The target is a ribosomal L7Ae/L30e/S12e/Gadd45 family protein from a Nanoarchaeota archaeon.

Target sequence: MSLTELKKALKEKTITFGTEKTLKMLRDGKAKKVFISSNCPEATKETIEYYVKLNNIDLIKLRIPNDEIGLTCKKQFGISVLCY

Starting nanobody, numbered sequentially rather than by an antibody scheme: EVQLVESGGGLVQPGGSLRLSCAASGVTLGDSIMGWFRQAPGKGREFVATHKIVGGGGRTNYADSVKGRFTISRDNAGNSVYLQMNSLRAEDTAVYYCLFDDLSGGPTAPPNKYWGQGTQVTVSS

In silico complex, binder last:
């Protein structure tokens, strides 16, 4: 379901990884879809939700924590927020 | 001190038009987001439209319910935004609030948001 959407995006899209880079893309209006981890800090989640609404785009709340998202994305670090 | 003053609300018949204005004072002009939210009685505040304020152009976004009917724009100085509302419907009845988001902090900083007092729009026969 939502993990399937992440795996599809990894195959088909150029992904921006990280909270800071994603927030910058949201503020610039360049993001089309945002994914967050199940353990994304509440303050970060609230800020993401605000900008996602202002950009009128989808937010996918994954059911796995940041370390598992990092593994799924084949990264050596946890990923709490990513977008395309 | 940042202040946002909305104007242009009123009573209008279905199919009619209104133009809302929001003047920002006490702001430093630069990259910022201005926009409109609305709140109908007994409901939460909902997104309507945004305009990022930059020299040379900007980005706009609209809620699906207003696309094609509402147009957000700004003056050349960038401290005022407007909402042209055409083909108004009863469901557009709400208090419309101006938003200013000061993007001067870094991307991870909490949003520095300001709201106006609101202007009433009533669409009724």
């Amino acid at each position: 379901m939502s993990l399937t959407e992440l795996k599809k995006a990894l195959k088909e899209k150029t992904i921006t990884f990280g909270t800071e880079k994603t927030l910058k893309m949201l503020r610039d209006g360049k993001a089309k879809k945002v994914f967050i981890s199940s353990n994304c800090p509440e303050a970060t989640k609230e800020t993401i939700e605000y900008y996602v609404k202002l950009n009128n785009i989808d937010l996918i709340k994954l059911r796995i924590p940041n370390d598992e998202i990092g593994l799924t994305c084949k990264k050596q670090f946890g990923i709490s927020v990513l977008c395309y | 001190e940042v202040q946002l003053v909305e104007s242009g609300g009123g009573l209008v018949q279905p199919g009619g038009s209104l133009r809302l204005s929001c003047a920002a004072s006490g702001v430093t002009l630069g990259d910022s987001i201005m926009g409109w939210f609305r709140q109908a009685p007994g409901k939460g505040r909902e997104f309507v439209a945004t305009h990022k304020i930059v020299g040379g152009g900007g980005r706009t976004n609209y809620a699906d319910s207003v696309k094609g009917r509402f147009t957000i724009s700004r003056d050349n100085a960038g401290n005022s935004v407007y909402l042209q509302m055409n083909s108004l419907r009863a469901e557009d009845t709400a208090v419309y609030y101006c938003l200013f988001d000061d993007l001067s902090g870094g991307p991870t900083a909490p949003p520095n948001k300001y709201w106006g007092q609101g202007t009433q729009v009533t669409v009724s026969s």

All structures and outcomes here are computed predictions, unverified by measurement.

Assume L99->F + G105->I are introduced into the nanobody's CDR3. Is binding predicted to drop? Yes, it is predicted to drop, and the starting design remains the current lead. L99 packs against target L54, and the G105 backbone hydrogen-bonds to target R27. The mutant has no reliable pose, so crowding by the larger side chains is only a guess.

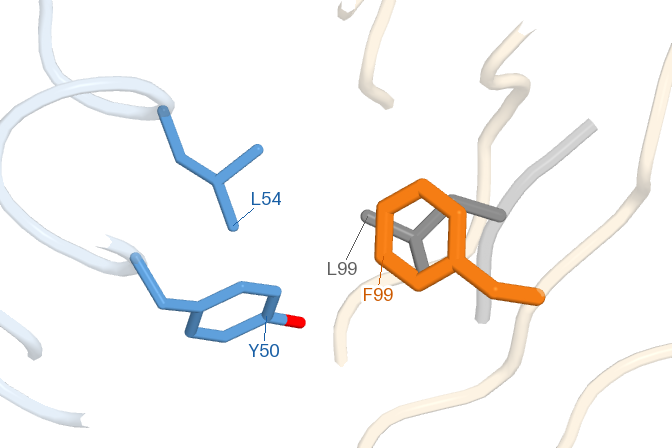
L99->F near target Y50 and L54, with the old side chain gray, the new one orange and target residues blue. The close-ups each come from a single predicted structure, whose polar contacts are dashed; only those that persist from model to model count as bonds in the text.

Does the S32->N + T108->L mutant gain or lose predicted affinity? It gains, and becomes the current lead. CDR1 position 32 makes no steady contact before or after. In CDR3, T108 touches target E20 and L23, whereas leucine touches only E20. These contacts do not explain the gain.

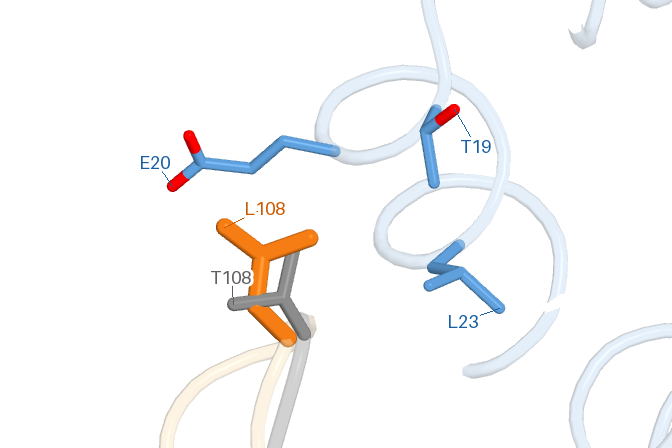
T108->L near target T19, E20 and L23.

What is the expected effect of D101->E + L103->H? They are expected to diminish binding greatly. In CDR3, D101 hydrogen-bonds to target Y50 and Y51, while L103 rests against target R27 and Y51 and bonds to R27 through its backbone. No dependable pose emerges. Glutamate keeps the charge but may overreach the tyrosines, and histidine is more polar than leucine.

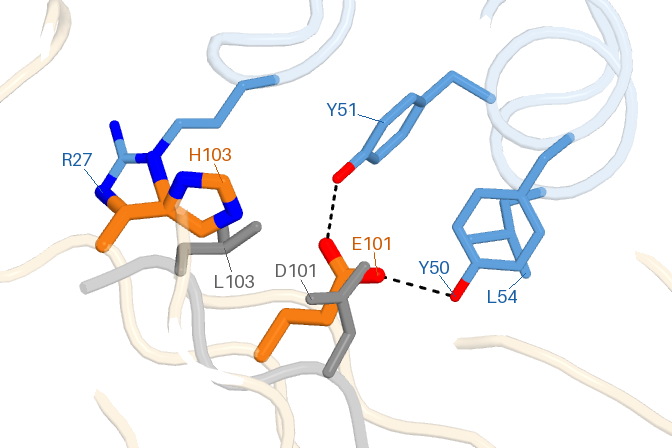
D101->E + L103->H near target R27, Y50 and Y51.

What is the predicted effect of V54->Y + P107->L + K113->V? Negative, and strongly so. The binder's V54, in CDR2, touches target D28. In CDR3, P107 lies against target E20, L23 and K24, and K113 against Y50. The mutant's placement is uncertain, though losing proline could loosen the loop.

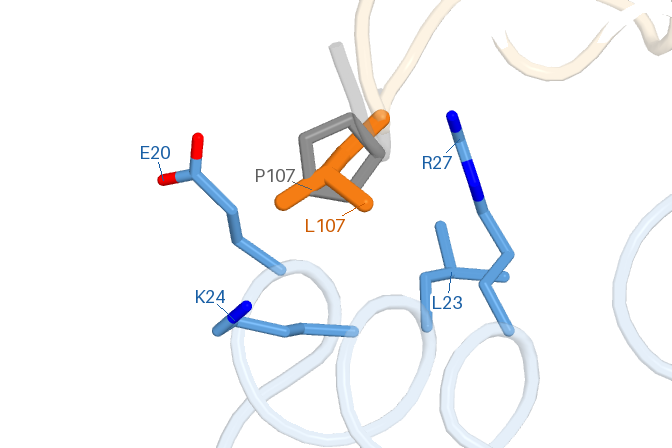
P107->L near target E20, L23, K24 and R27.

Is D101->L + L103->P + P111->T predicted to hold the target more firmly than the current lead does? No, far less firmly, with no trustworthy pose. Leucine cannot make D101's side-chain hydrogen bonds, and proline restricts the backbone at 103. Threonine brings a hydroxyl to where CDR3's P111 meets target T47, Y50 and Y51. Any of these could contribute.

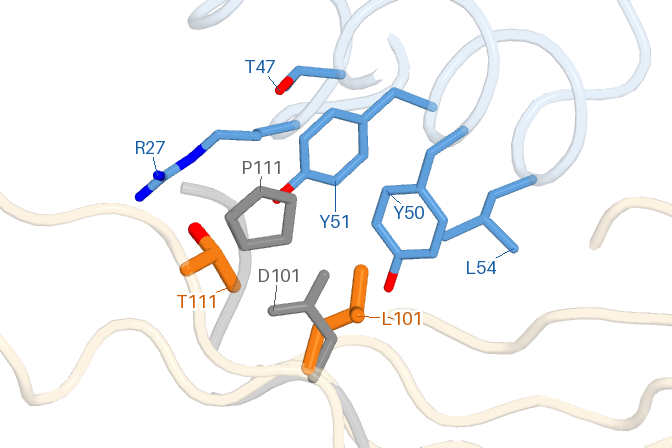
D101->L + P111->T, overlaid on the earlier design's pose, near target T47, Y50 and Y51.

Suppose L99->I + L108->R are introduced. Is binding predicted to fall? Yes, steeply. The two leucines contact target L54 and E20, respectively. Arginine might seem a natural partner for E20, but the mutant yields no reliable pose to support that pairing.

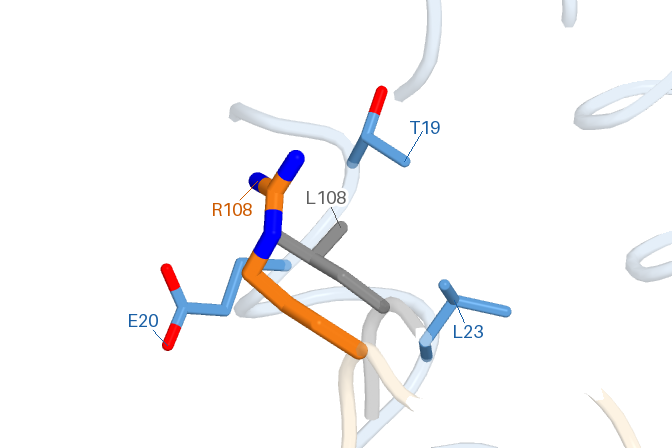
L108->R near target T19, E20 and L23.

Does T50->P + L99->S gain or lose predicted affinity? It loses heavily. Both original residues pack against target L54, and CDR2's T50 also hydrogen-bonds to its backbone. The new arrangement is unresolved, but proline lacks threonine's hydroxyl and serine offers little nonpolar surface, so L54 may be poorly held.

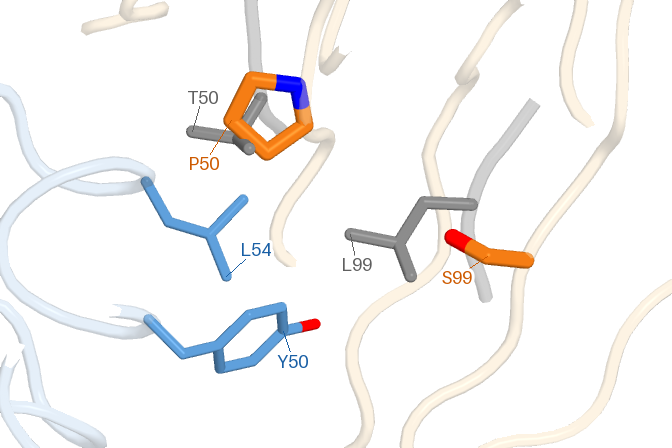
T50->P + L99->S near target Y50 and L54.

How should R59->Y + P107->Q + P111->L be expected to affect binding? They are expected to weaken it sharply. CDR2's R59 hydrogen-bonds to the backbone of target D28 and touches G29. Replacing it along with two contacting prolines may cost both polar contact and loop rigidity, though no dependable pose shows this.

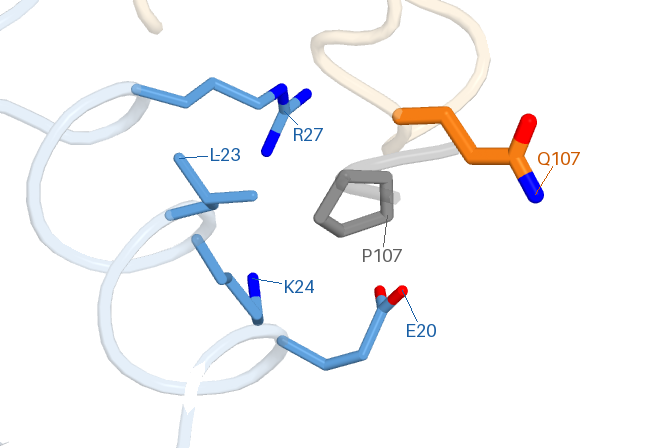
P107->Q near target E20, L23, K24 and R27.

Briefly, what is the predicted effect of L103->M + P107->E? Very negative, with the binder's placement uncertain. Methionine keeps position 103 nonpolar beside target R27 and Y51. Glutamate puts a charge where proline meets target L23 and the acidic E20, a plausible mismatch.

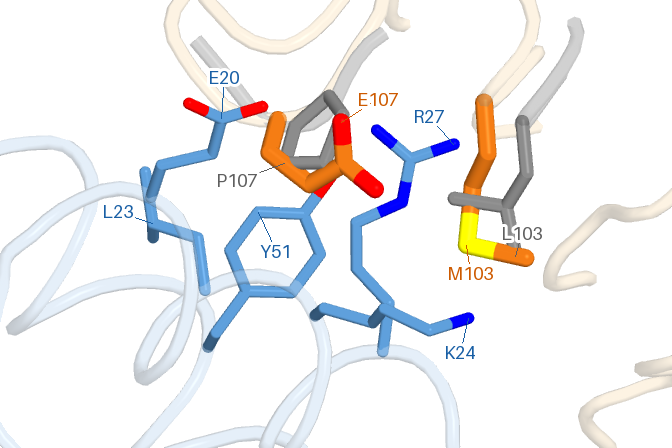
L103->M + P107->E near target E20, L23, R27 and Y51.

Would D101->P + P107->V give a firmer predicted grip than the current lead's? No, a much weaker one, and no credible pose. The aspartate that bonds to target Y50 and Y51 is gone, and moving a proline from 107 to 101 may reshape CDR3.

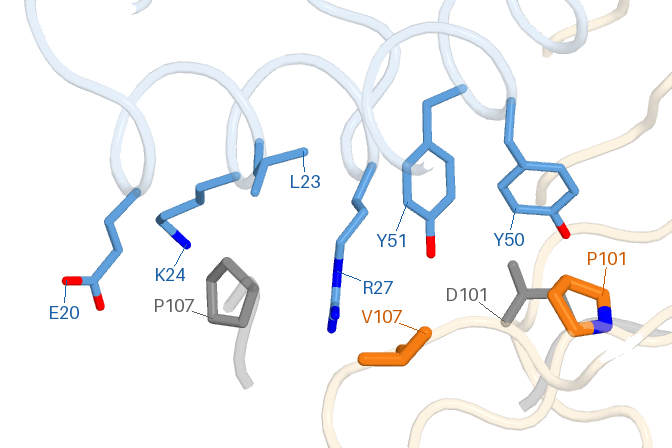
D101->P + P107->V, overlaid on the earlier design's pose, near target E20, L23, Y50 and Y51.

Assume D101->L + L108->Y are made. Is binding predicted to drop? Yes, severely. Leucine again removes the acid facing the target's tyrosines, while a bulky ring replaces the leucine beside target E20. The pose is too uncertain to say which matters more.

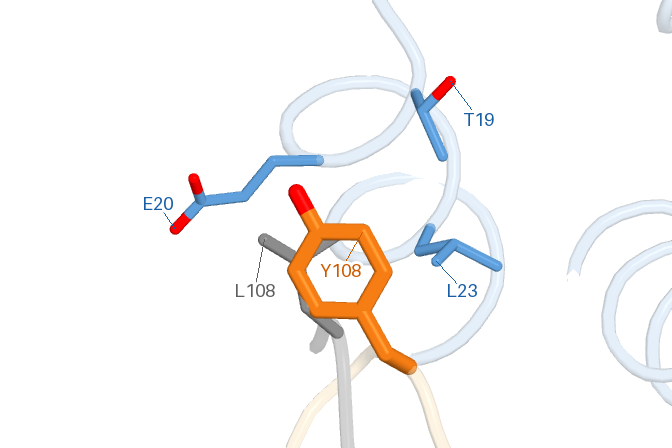
L108->Y near target T19, E20 and L23.

Does L29->F + K52->N + P111->V gain or lose predicted affinity? It gains, and becomes the current lead. CDR1 position 29 still makes no steady contact. In CDR2, position 52 trades a hydrogen bond to target N55 for one to the backbone of target R27. V111 keeps target Y50 and Y51 but gives up T47.

Elsewhere, binder R59 now touches target K30 despite their like charges, binder L103 leaves target Y51, and binder G105 loses its bond to target R27. These mixed changes single out no one mutation.

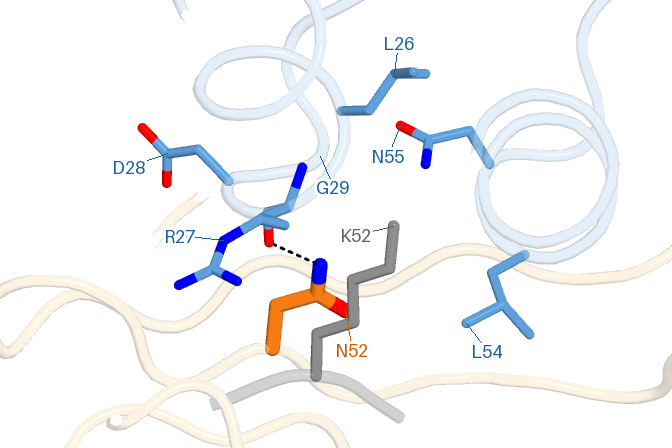
K52->N near target R27, D28, G29 and N55.

What is the expected effect of N52->M + I53->L, both in CDR2? They are expected to enhance binding, and this mutant becomes the current lead. Methionine gives up the hydrogen bond to target R27 and nestles against G29, L54 and N55. Binder D101 also gains packing against target Y51. Position 53 makes no steady contact either way, so nonpolar packing at 52 is the likelier explanation, though it is not tested alone.

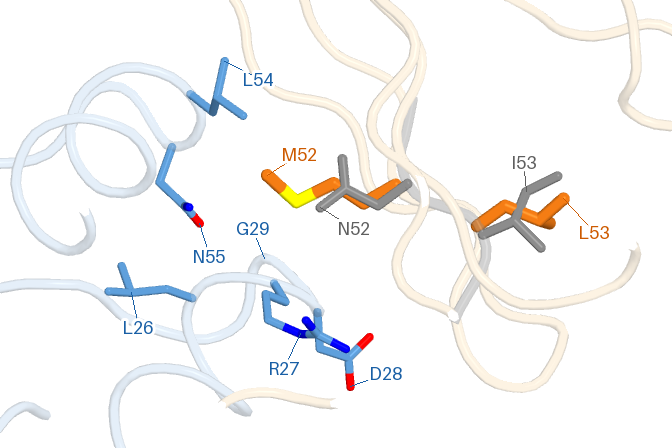
N52->M + I53->L near target R27, G29, L54 and N55.

What is the predicted effect of I33->E + P107->W + L108->H? Negative, by a wide margin. CDR1's I33 lies against target Y51 and L54, where a charge would probably be costly to bury. Large rings also replace two residues beside target E20. No reliable pose distinguishes these effects.

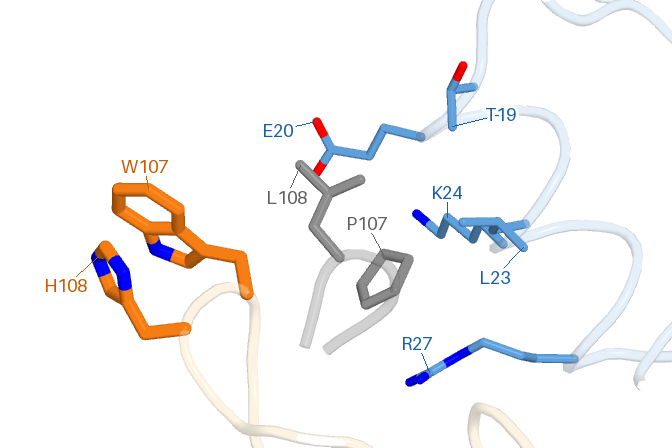
P107->W + L108->H, overlaid on the earlier design's pose, near target E20, L23, K24 and R27.

Is L99->I + G106->A predicted to bind more firmly than the current lead? No, far less firmly. Leucine's packing against target L54 gives way to glancing contact with Y50 and L54. CDR3's G106 bonds to target R27 through its backbone, but alanine only grazes it. Binder F37 and R59 also lose target K53 and K30, respectively. Even small changes of shape appear to matter here.

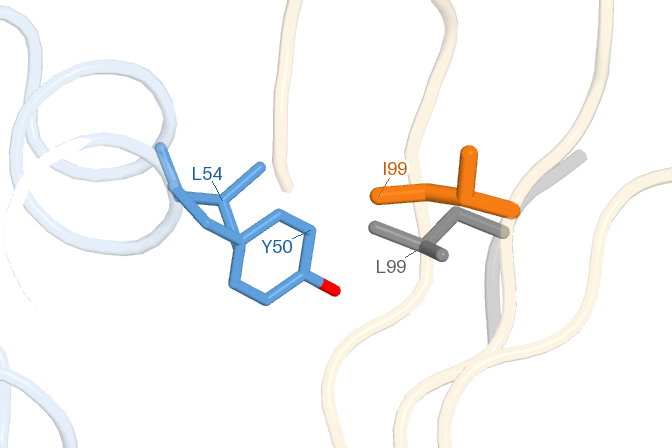
L99->I near target Y50 and L54.

Suppose M52->K + R59->N + P107->F are introduced. Is binding predicted to fall? Yes, substantially. Lysine exchanges methionine's packing for a hydrogen bond to target N55. R59, by now salt-bridged to target D28, becomes an asparagine that only brushes G29, and binder D101 stops packing against target Y51. Phenylalanine keeps all of proline's partners, so the CDR2 losses offer the more visible explanation.

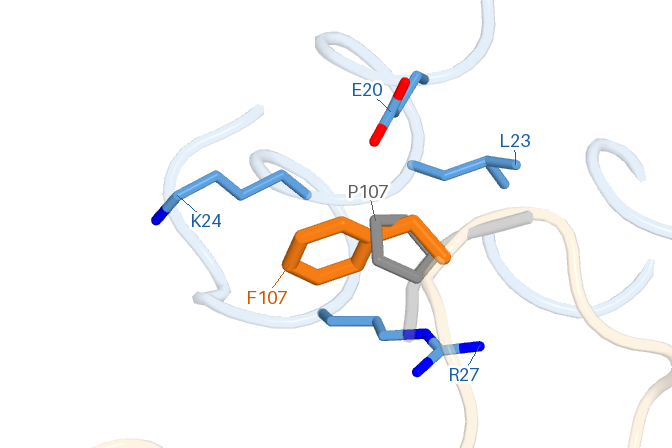
P107->F near target E20, L23, K24 and R27.

Does F29->L + G106->P gain or lose predicted affinity? It loses a great deal. Binder position 29 still has no steady contact, while P106 loses the backbone bond to target R27. Binder F37, R59 and P107 also lose target K53, K30 and K24, respectively. As with alanine, the loop may need a conformation that glycine adopts more easily.

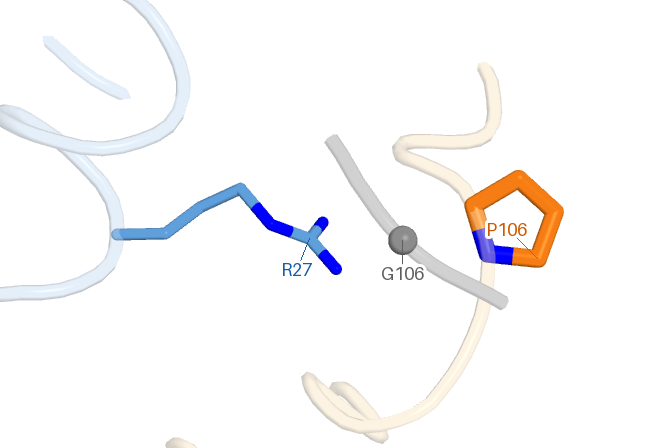
G106->P near target R27.

What is the expected effect of L103->W + G106->D + L108->K? They are expected to diminish binding markedly. Tryptophan touches target L23 and R27 but loses the backbone bond to R27. D106 scarcely reaches R27 and K108 merely packs against target E20, so neither forms a salt bridge. Binder L99 gains target Y50, but binder F37, F47 and M52 lose target K53, N56 and G29, respectively. Lost bonds to R27 plausibly contribute.

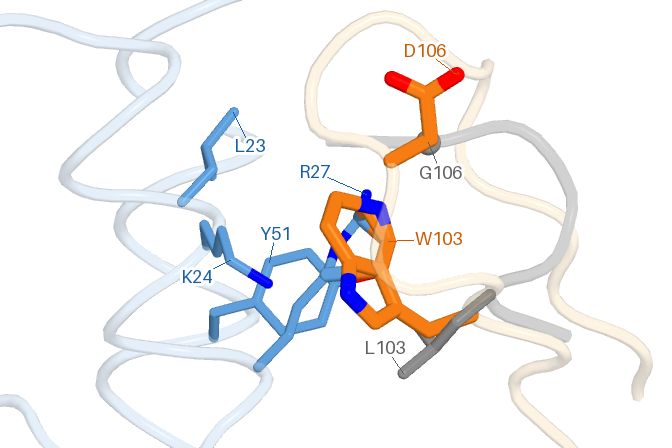
L103->W + G106->D near target L23, K24, R27 and Y51.

The best design carries L29->F + S32->N + K52->M + I53->L + T108->L + P111->V and is predicted to bind far better than the start: EVQLVESGGGLVQPGGSLRLSCAASGVTFGDNIMGWFRQAPGKGREFVATHMLVGGGGRTNYADSVKGRFTISRDNAGNSVYLQMNSLRAEDTAVYYCLFDDLSGGPLAPVNKYWGQGTQVTVSS

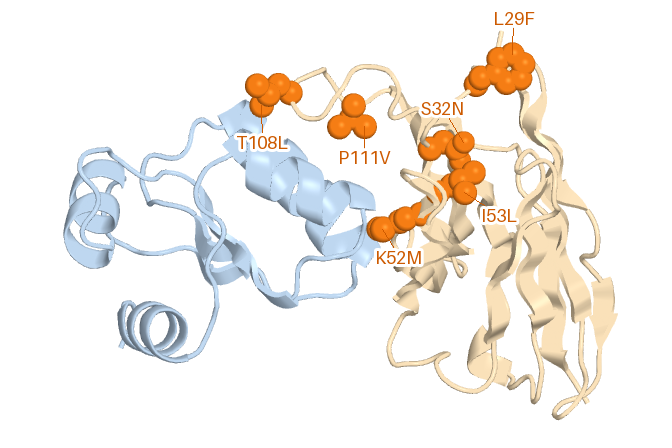
The final complex, with the target pale blue, the binder pale orange and side chains that differ from the start as orange spheres.

The predictions favor a largely nonpolar cradle for target L54, built from binder I33, F37, F47, T50, M52 and L99, with T50 also bonding to its backbone. Target Y50 and Y51 suit a short acid at binder 101 and a compact nonpolar residue at 111, with K113 alongside Y50. Target R27 takes backbone hydrogen bonds from binder L103 and G106, while binder P107 and L108 cover the patch around target E20. At the edges, binder R59 pairs with target D28, and framework Y62 and D64 bond to target N56.

The predictions discourage replacing binder L99, D101, L103, G106 or P107, or putting charged or aromatic residues at 108, since every mutant that does so fares worse. Mutations always come in groups, however, so these are cautions rather than established individual effects.